A binder for the DNA-packaging protein from Paenibacillus faces a mixed chemical problem. The site combines helices, where greasy side chains lie beside charged ones, with loops that offer both hydrophobic residues and backbone polar groups. A partner has to cover the greasy patches without stranding a charge or leaving a hydrogen bond unsatisfied.

Target sequence: MPLEDEVLDLIKQRMGLQEPVLDGLIKSYMDEIRQRILNYTRQQVVPTGLKYTWMNMTLDLLKVREYNRPEVAALLGAEAVEVKIGDTSVKLGASPSFTADVIVTGYAADLRRYRRMGWQG

Starting binder, a 92-residue minibinder: DKEDEEEEQLLELLIEFLKNQKNVSKRVINALFRLLRETLKSQGDPEGAKEIQKMRRKYKKSPDEIKKERKKFVKILEKLLKKVKKRKKKKQ

Predicted starting complex, target first:
Amino acid sequence: MPLEDEVLDLIKQRMGLQEPVLDGLIKSYMDEIRQRILNYTRQQVVPTGLKYTWMNMTLDLLKVREYNRPEVAALLGAEAVEVKIGDTSVKLGASPSFTADVIVTGYAADLRRYRRMGWQG
Amino acid sequence: DKEDEEEEQLLELLIEFLKNQKNVSKRVINALFRLLRETLKSQGDPEGAKEIQKMRRKYKKSPDEIKKERKKFVKILEKLLKKVKKRKKKKQ
Repeated sequence: MPLEDEVLDLIKQRMGLQEPVLDGLIKSYMDEIRQRILNYTRQQVVPTGLKYTWMNMTLDLLKVREYNRPEVAALLGAEAVEVKIGDTSVKLGASPSFTADVIVTGYAADLRRYRRMGWQG
Repeated sequence: DKEDEEEEQLLELLIEFLKNQKNVSKRVINALFRLLRETLKSQGDPEGAKEIQKMRRKYKKSPDEIKKERKKFVKILEKLLKKVKKRKKKKQ
């Protein structure tokens, strides 16, 4: 079974999803995270030892970007409620690409173990 | 400049997480605190960096304590956000 299919299955298990309705969306976010893992580790494929790291990073991205979906709300828990604190006029968060970059930073210790050391002049 | 943009985006993310109680992983939240503290130090705001470190310590000790102080933390973060936005306008 390809690693990508394993990660998709794990993500769907954590979300409680059995239907393919969000597979395309999940795969799109998995691809965003894959690109960043490959760039960080300088690998051509995601190492099998990063299976759960890939899953967790993608879940974090889903929580940030798709929190309005009922399927993602299960991941956030029953008390994931928007709290209005005084001034709620914050209109836009950080860019989507910056958010993914912060996620990579959060998992850097896991990714570093698989980083290829290359001496390119 | 590039560091001002990074500071602004880090502040916006952290404010959003505190206001909306998004349950992203502890790894992401700790990364935000770490990056923001380092950025504030490099930008010459050691007092802001101290405030961020205090928030980080409370978060690591008990996530429930950060829930109790959310309004205070958001207020501090919003002041820092206004400060960086003003600095960016002057450089324009």

All structures here, and all verdicts on whether binding rises, falls or holds, come from computation rather than measurement. Mutations are always in the binder, and each variant is built on and compared with the best design so far.

The first variant changes Q to Y at position 9, E to I at 12, K to R at 19 and N to L at 20. Q9, in the first helix, lies against target A94 and F98 and hydrogen-bonds to S95, while the other three only graze a target loop. With these mutations, the binder is predicted to grip the target far worse. Y9 reaches target F98 and T99, and L20 finds L76, but the pose shifts and binder L13 leaves A94 and F98. The new contacts apparently do not repay the displacement.

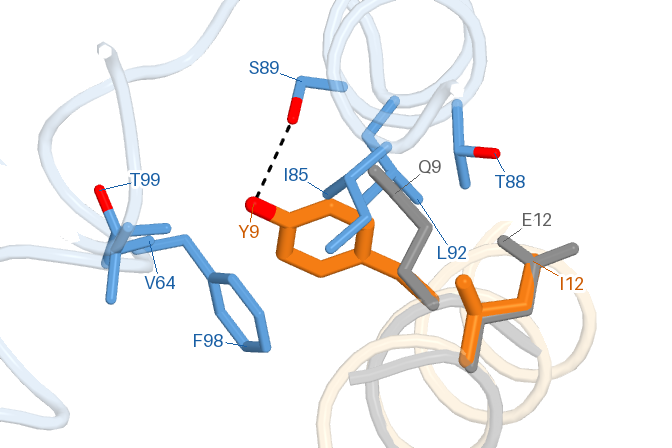
Q to Y at 9 and E to I at 12 near target I85, L92, F98 and T99, with the old binder laid onto the new pose (old side chains gray, new ones orange, target residues blue). These views use one predicted model apiece and draw its polar contacts as dashes; only those that persist from model to model count as bonds in the text.

Next come Q to M at position 9 and S to P at 25. S25, in the loop before the second helix, hydrogen-bonds to target D60 and Y107, and its backbone also bonds to D60. Predicted binding goes down sharply, and no reliable pose emerges. Proline lacks a backbone NH to offer D60, a plausible cause, though the mutations are not tested apart.

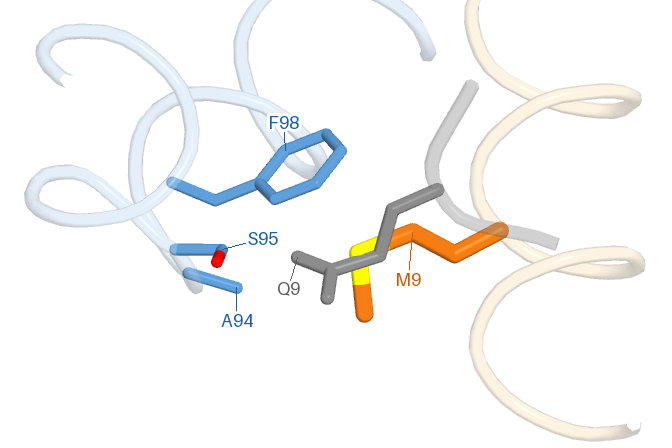
Q to M at 9, beside target A94, S95 and F98.

Another variant takes L to I at position 13 and F to D at 17. In the first helix, L13 rests on target A94 and F98, and F17 on V64. The computed call is a large loss, with no dependable placement on the target. Putting a carboxylate where an aromatic ring meets valine is probably costly, and isoleucine may also fit differently.

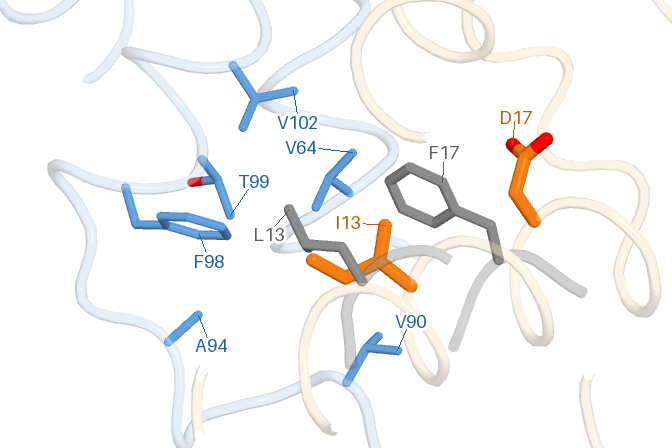
L to I at 13 and F to D at 17, with target V64, A94 and F98.

Q to E at position 9 is then combined with L to F at 18 and N to Y at 20. L18 has no lasting target contact, and N20 only brushes target V83. These mutations compromise predicted affinity. E9 keeps most of the glutamine's contacts but loses the bond to the side chain of target S95, Y20 bonds to the backbone of S89, and F18 finds no partner. Such modest changes do not clearly explain the loss.

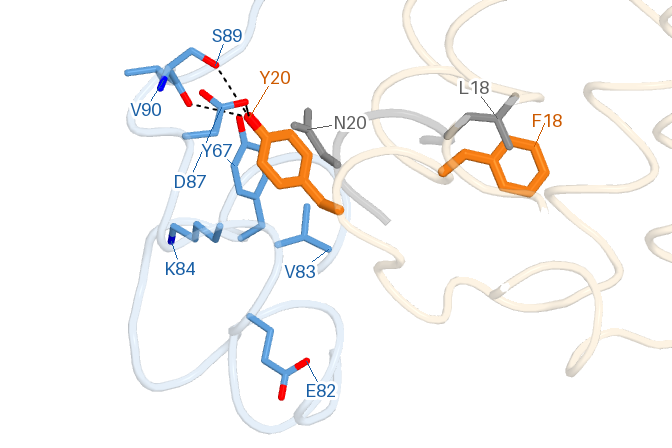
N to Y at 20 and L to F at 18, near target V83, D87 and S89.

Q to E at position 9 appears again with L to E at 13 and V to A at 24. Q9 and L13 share target A94 and F98, while the loop residue V24 skims D60, K63 and V64. Modelled binding is judged far worse, and the pose is uncertain. Two acids facing a hydrophobic patch may be too expensive to strip of water.

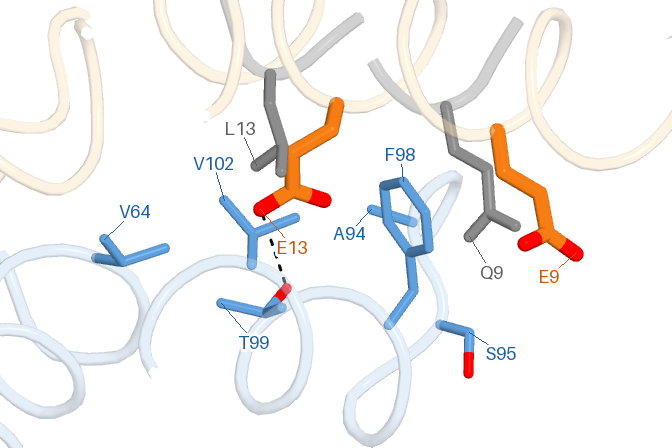
L to E at 13 and Q to E at 9, facing target A94, S95 and F98.

The following variant changes Q to R at position 9, E to V at 12, L to Y at 13 and A to S at 31. The first three face the target stretch from L92 to F98, and A31, in the second helix, sits against target T105. This binder is expected to hold the target far more weakly. Without a trustworthy pose, crowding at 13 and added polarity at 31 remain only guesses.

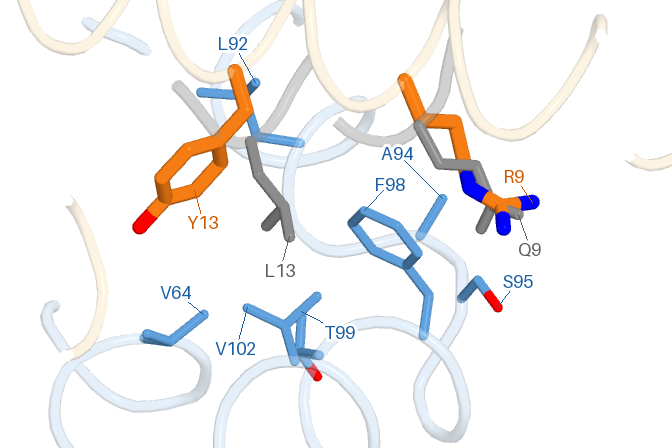
Q to R at 9 and L to Y at 13, with target L92, A94 and F98.

Now Q goes to K at position 21, V to P at 24 and R to K at 27. Q21 touches target V83, V24 makes only glancing contact, and R27 lies along target G106 and Y107 with a salt bridge to D110. Predicted binding goes up, and all three mutations are carried forward. P24 settles against target D60 and V64, and K27 preserves the arginine's contacts, although K21 only grazes E79 and binder N23 lets go of K63 and L76. Proline may stiffen the loop in a useful shape, but the credit belongs to the group.

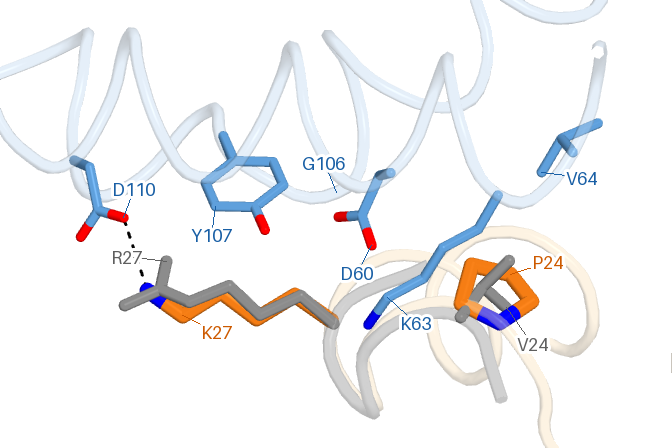
R to K at 27 and V to P at 24, with target D60, V64, Y107 and D110.

On that design, Q becomes I at position 9 and N becomes G at 20. Q9 still hydrogen-bonds to target S95, whereas N20 has no stable partner. The computed call is a gain, so both are kept. I9 lies against target S95 and F98 without those hydrogen bonds, and G20 just reaches V81. Binder K22 gains a bond to the backbone of target V64 and binder L35 meets V102, while L13 loses its packing. Glycine may let the loop turn more comfortably.

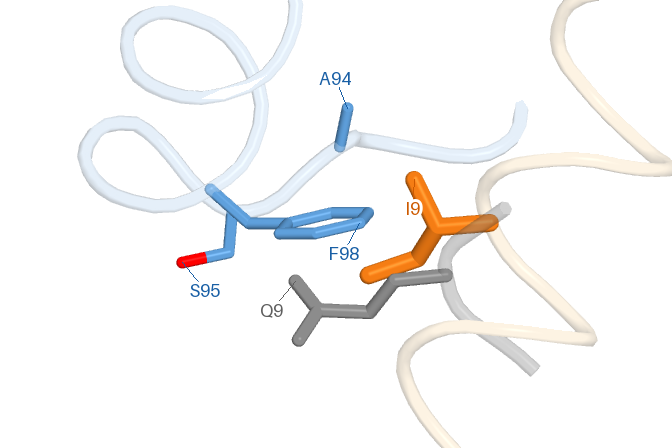
Q to I at 9, beside target A94, S95 and F98.

The next pair is A to H at position 31, which rests on target T105, and R to W at 70, which touches target V83 from the fourth helix. Together they severely compromise predicted affinity, leaving no credible pose. Either ring could be too bulky, particularly where only an alanine separates the helices.

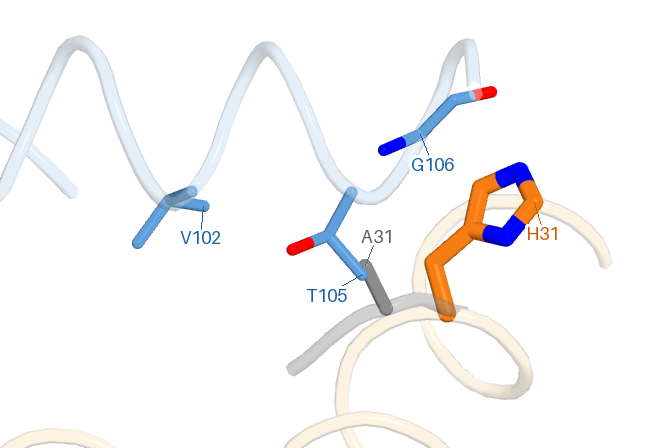
A to H at 31, opposite target V102, T105 and G106.

Another variant has E to I at position 12, P to K at 24, S to I at 25 and K to R at 27. E12 touches target L92, P24 covers V64, S25 bonds to D60 and Y107, and K27 pairs with D110. Its modelled binding is judged far worse, with no settled pose. Arginine made the same contacts at 27 earlier, so suspicion falls more on the rebuilt loop.

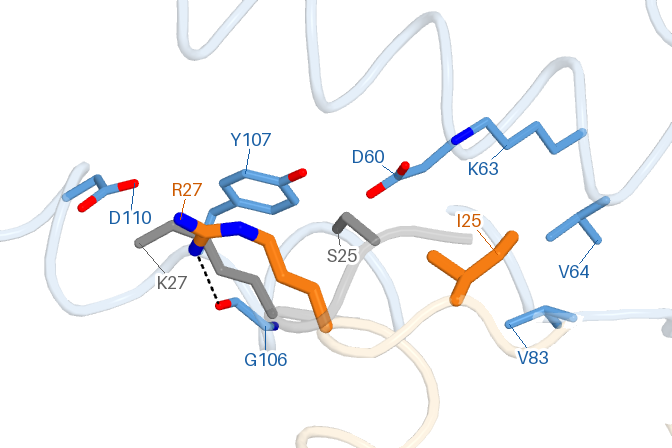
K to R at 27 and S to I at 25, with target D60, Y107 and D110.

E to I at position 6 then joins P to Y at 24 and S to K at 25. E6 leans on target F98, and the two loop residues hold V64, D60 and Y107. With these mutations, the predicted grip is far weaker and the binder cannot be placed with confidence. Replacing P24 and S25 together may again distort the loop.

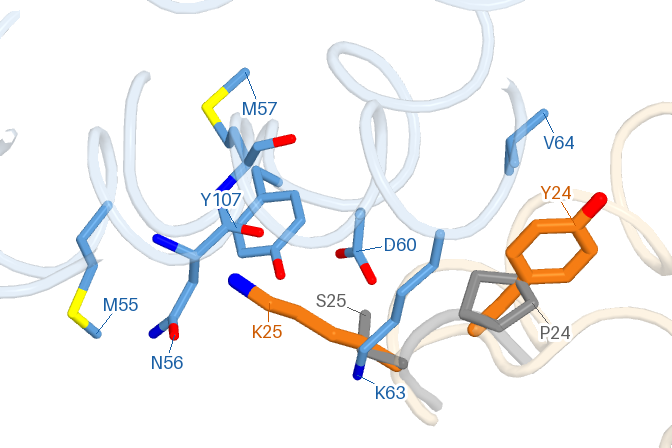
S to K at 25 and P to Y at 24, laid onto the earlier design's pose near target D60, V64 and Y107.

The next variant changes I to Q at position 9, E to L at 16, K to I at 22 and K to T at 58. I9 touches target S95 and F98, and K22 contacts V64 and Y67, including a bond to the V64 backbone. E16 and K58 have no steady partners. Predicted binding rises, making this the best design so far. L16 and I22 both lie against target Y67, I22 and binder L13 cover V64, and binder N23 regains its backbone bond to K63. Q9 keeps F98, and T58 stays clear of the target. A hydrophobic cluster in place of two charges is the likeliest explanation, though no mutation is isolated.

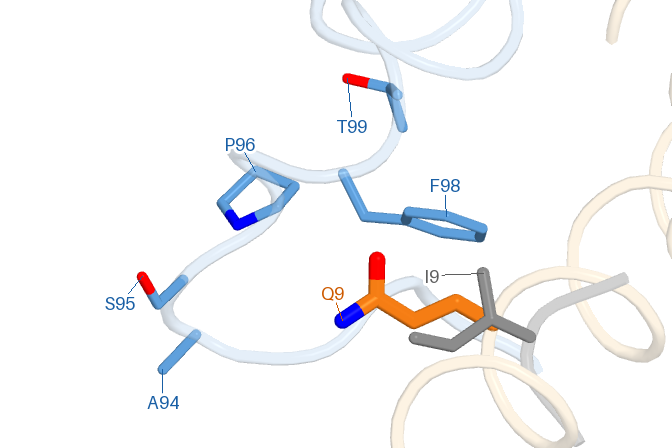
I to Q at 9, near target S95, F98 and T99.

From there, E goes to R at position 12, L to V at 18, K to I at 21 and S to R at 25. E12 lies on target V90 and L92, L18 grazes I85, K21 now forms a salt bridge with E82, and S25 bonds to D60 and Y107. The computed call is a loss. R12 adds a bond to the backbone of target K91, I21 moves to Y67, and R25 keeps the backbone bond to D60. However, the E82 bridge disappears and binder K19, R70 and K71 all release target I85, so a looser hold on that loop may be responsible.

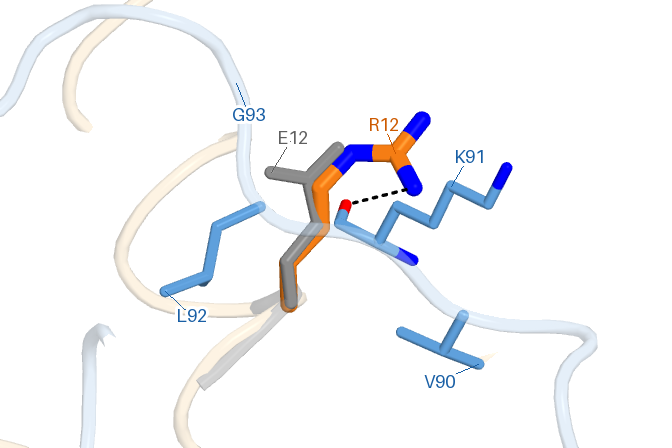
E to R at 12, with target V90, K91 and L92.

E to D at position 12 is paired with E to F at 78. E12 contacts target V90 and L92, and E78, in the fourth helix, touches G86 and T88 and bonds to the T88 backbone. These mutations leave predicted affinity about the same and are not adopted. D12 bonds to the backbone of target G93, and F78 trades its hydrogen bond for packing on V90. Gains and losses seem to cancel.

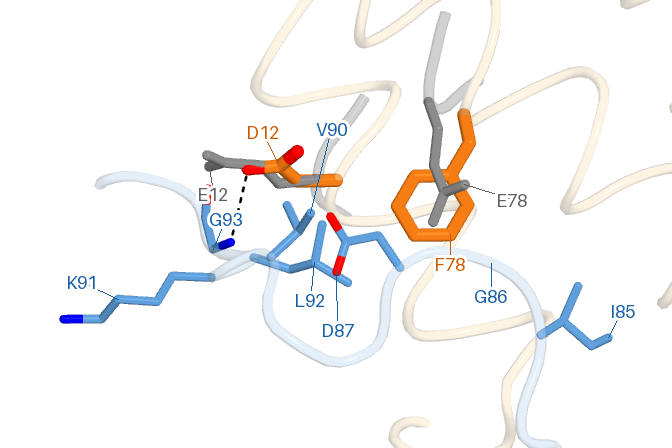
E to D at 12 and E to F at 78, along target G86, V90, L92 and G93.

Next are Q to R at position 9, E to P at 12 and N to H at 23, replacing residues that contact target F98, V90 and L92, and K63, respectively. Modelled binding is judged worse. R9 retains F98 and P12 retains V90, but H23 swaps the backbone bond to K63 for contact with L76. Proline may disturb the first helix, which would fit binder L13 leaving target V64 and binder K19 leaving I85.

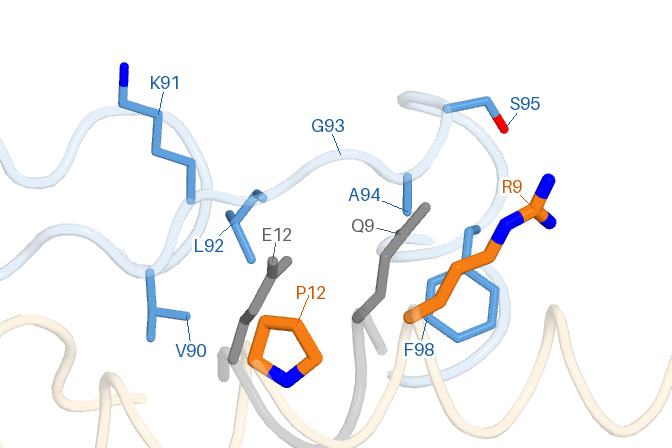
Q to R at 9 and E to P at 12, with target V90, L92, A94 and F98.

S to R at position 25 returns, now with R to S at 34. S25 bonds to target D60 and Y107, while R34 only brushes T105. The binder is predicted to grip about as well as before, so the best design so far stands. S34 makes no steady contact. R25 gives up the serine's side-chain bonds but gains one to target N56 and keeps the backbone bond to D60, suggesting that the backbone matters more here than the hydroxyl.

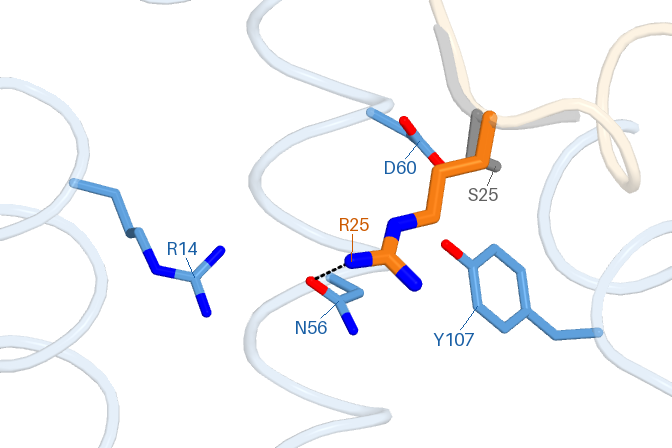
S to R at 25, with target N56, D60 and Y107.

A further variant changes Q to M at position 9, K to H at 67 and K to I at 71. Q9 touches target F98, and in the fourth helix K67 skims target E79 and K71 rests on I85. Predicted binding stays put, and the mutations are not kept. M9 spreads over target S95, F98 and T99, I71 still covers I85, and H67 has no partner. Methionine's acceptability here points to the proline at 25 as the likelier cause of the earlier loss.

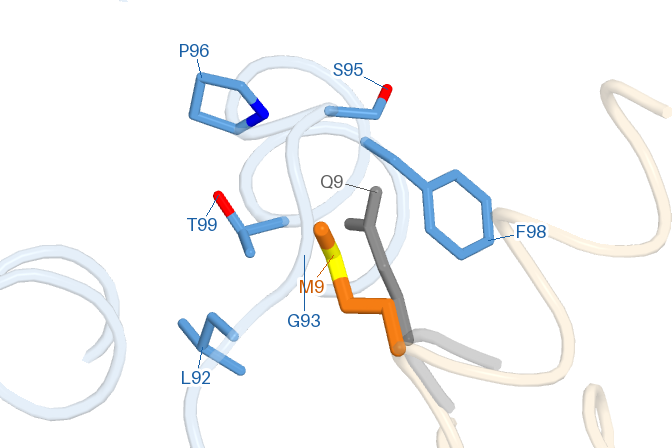
Q to M at 9, against target S95, F98 and T99.

The overall best is the design that introduced L16 and I22, and it also carries G20, K21, P24, K27 and T58. It has a confidently modelled interface and is predicted to bind far better than the start.

Final sequence: DKEDEEEEQLLELLILFLKGKINPSKKVINALFRLLRETLKSQGDPEGAKEIQKMRRTYKKSPDEIKKERKKFVKILEKLLKKVKKRKKKKQ

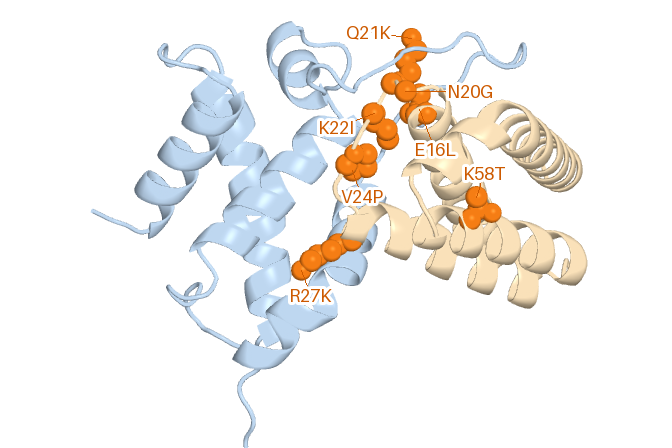
The whole final complex, with the target pale blue, the binder pale orange and side chains that differ from the start as orange spheres.

For this target, the predictions favor hydrophobic cover of V64 and Y67 by binder L13, L16, I22 and P24, and of V102, I103 and T105 by binder V28, A31, L32 and L35. Binder positions 6, 9 and 10 cover target F98, and position 9 accepts glutamine, isoleucine or methionine in suitable company. The favored polar anchors are a backbone bond from binder position 25 to target D60, a positive side chain at 27 for D110, and a lysine at 21 for E82. Binder K19, R70, K71 and V74 hold the target loop at I85.

The predictions argue against proline at 25 or within the first helix, acids at 13 or 17, replacing the small A31, and rebuilding positions 24 and 25 together. Each of these warnings comes from mutations made in combination, so each is an inference still to be tested alone.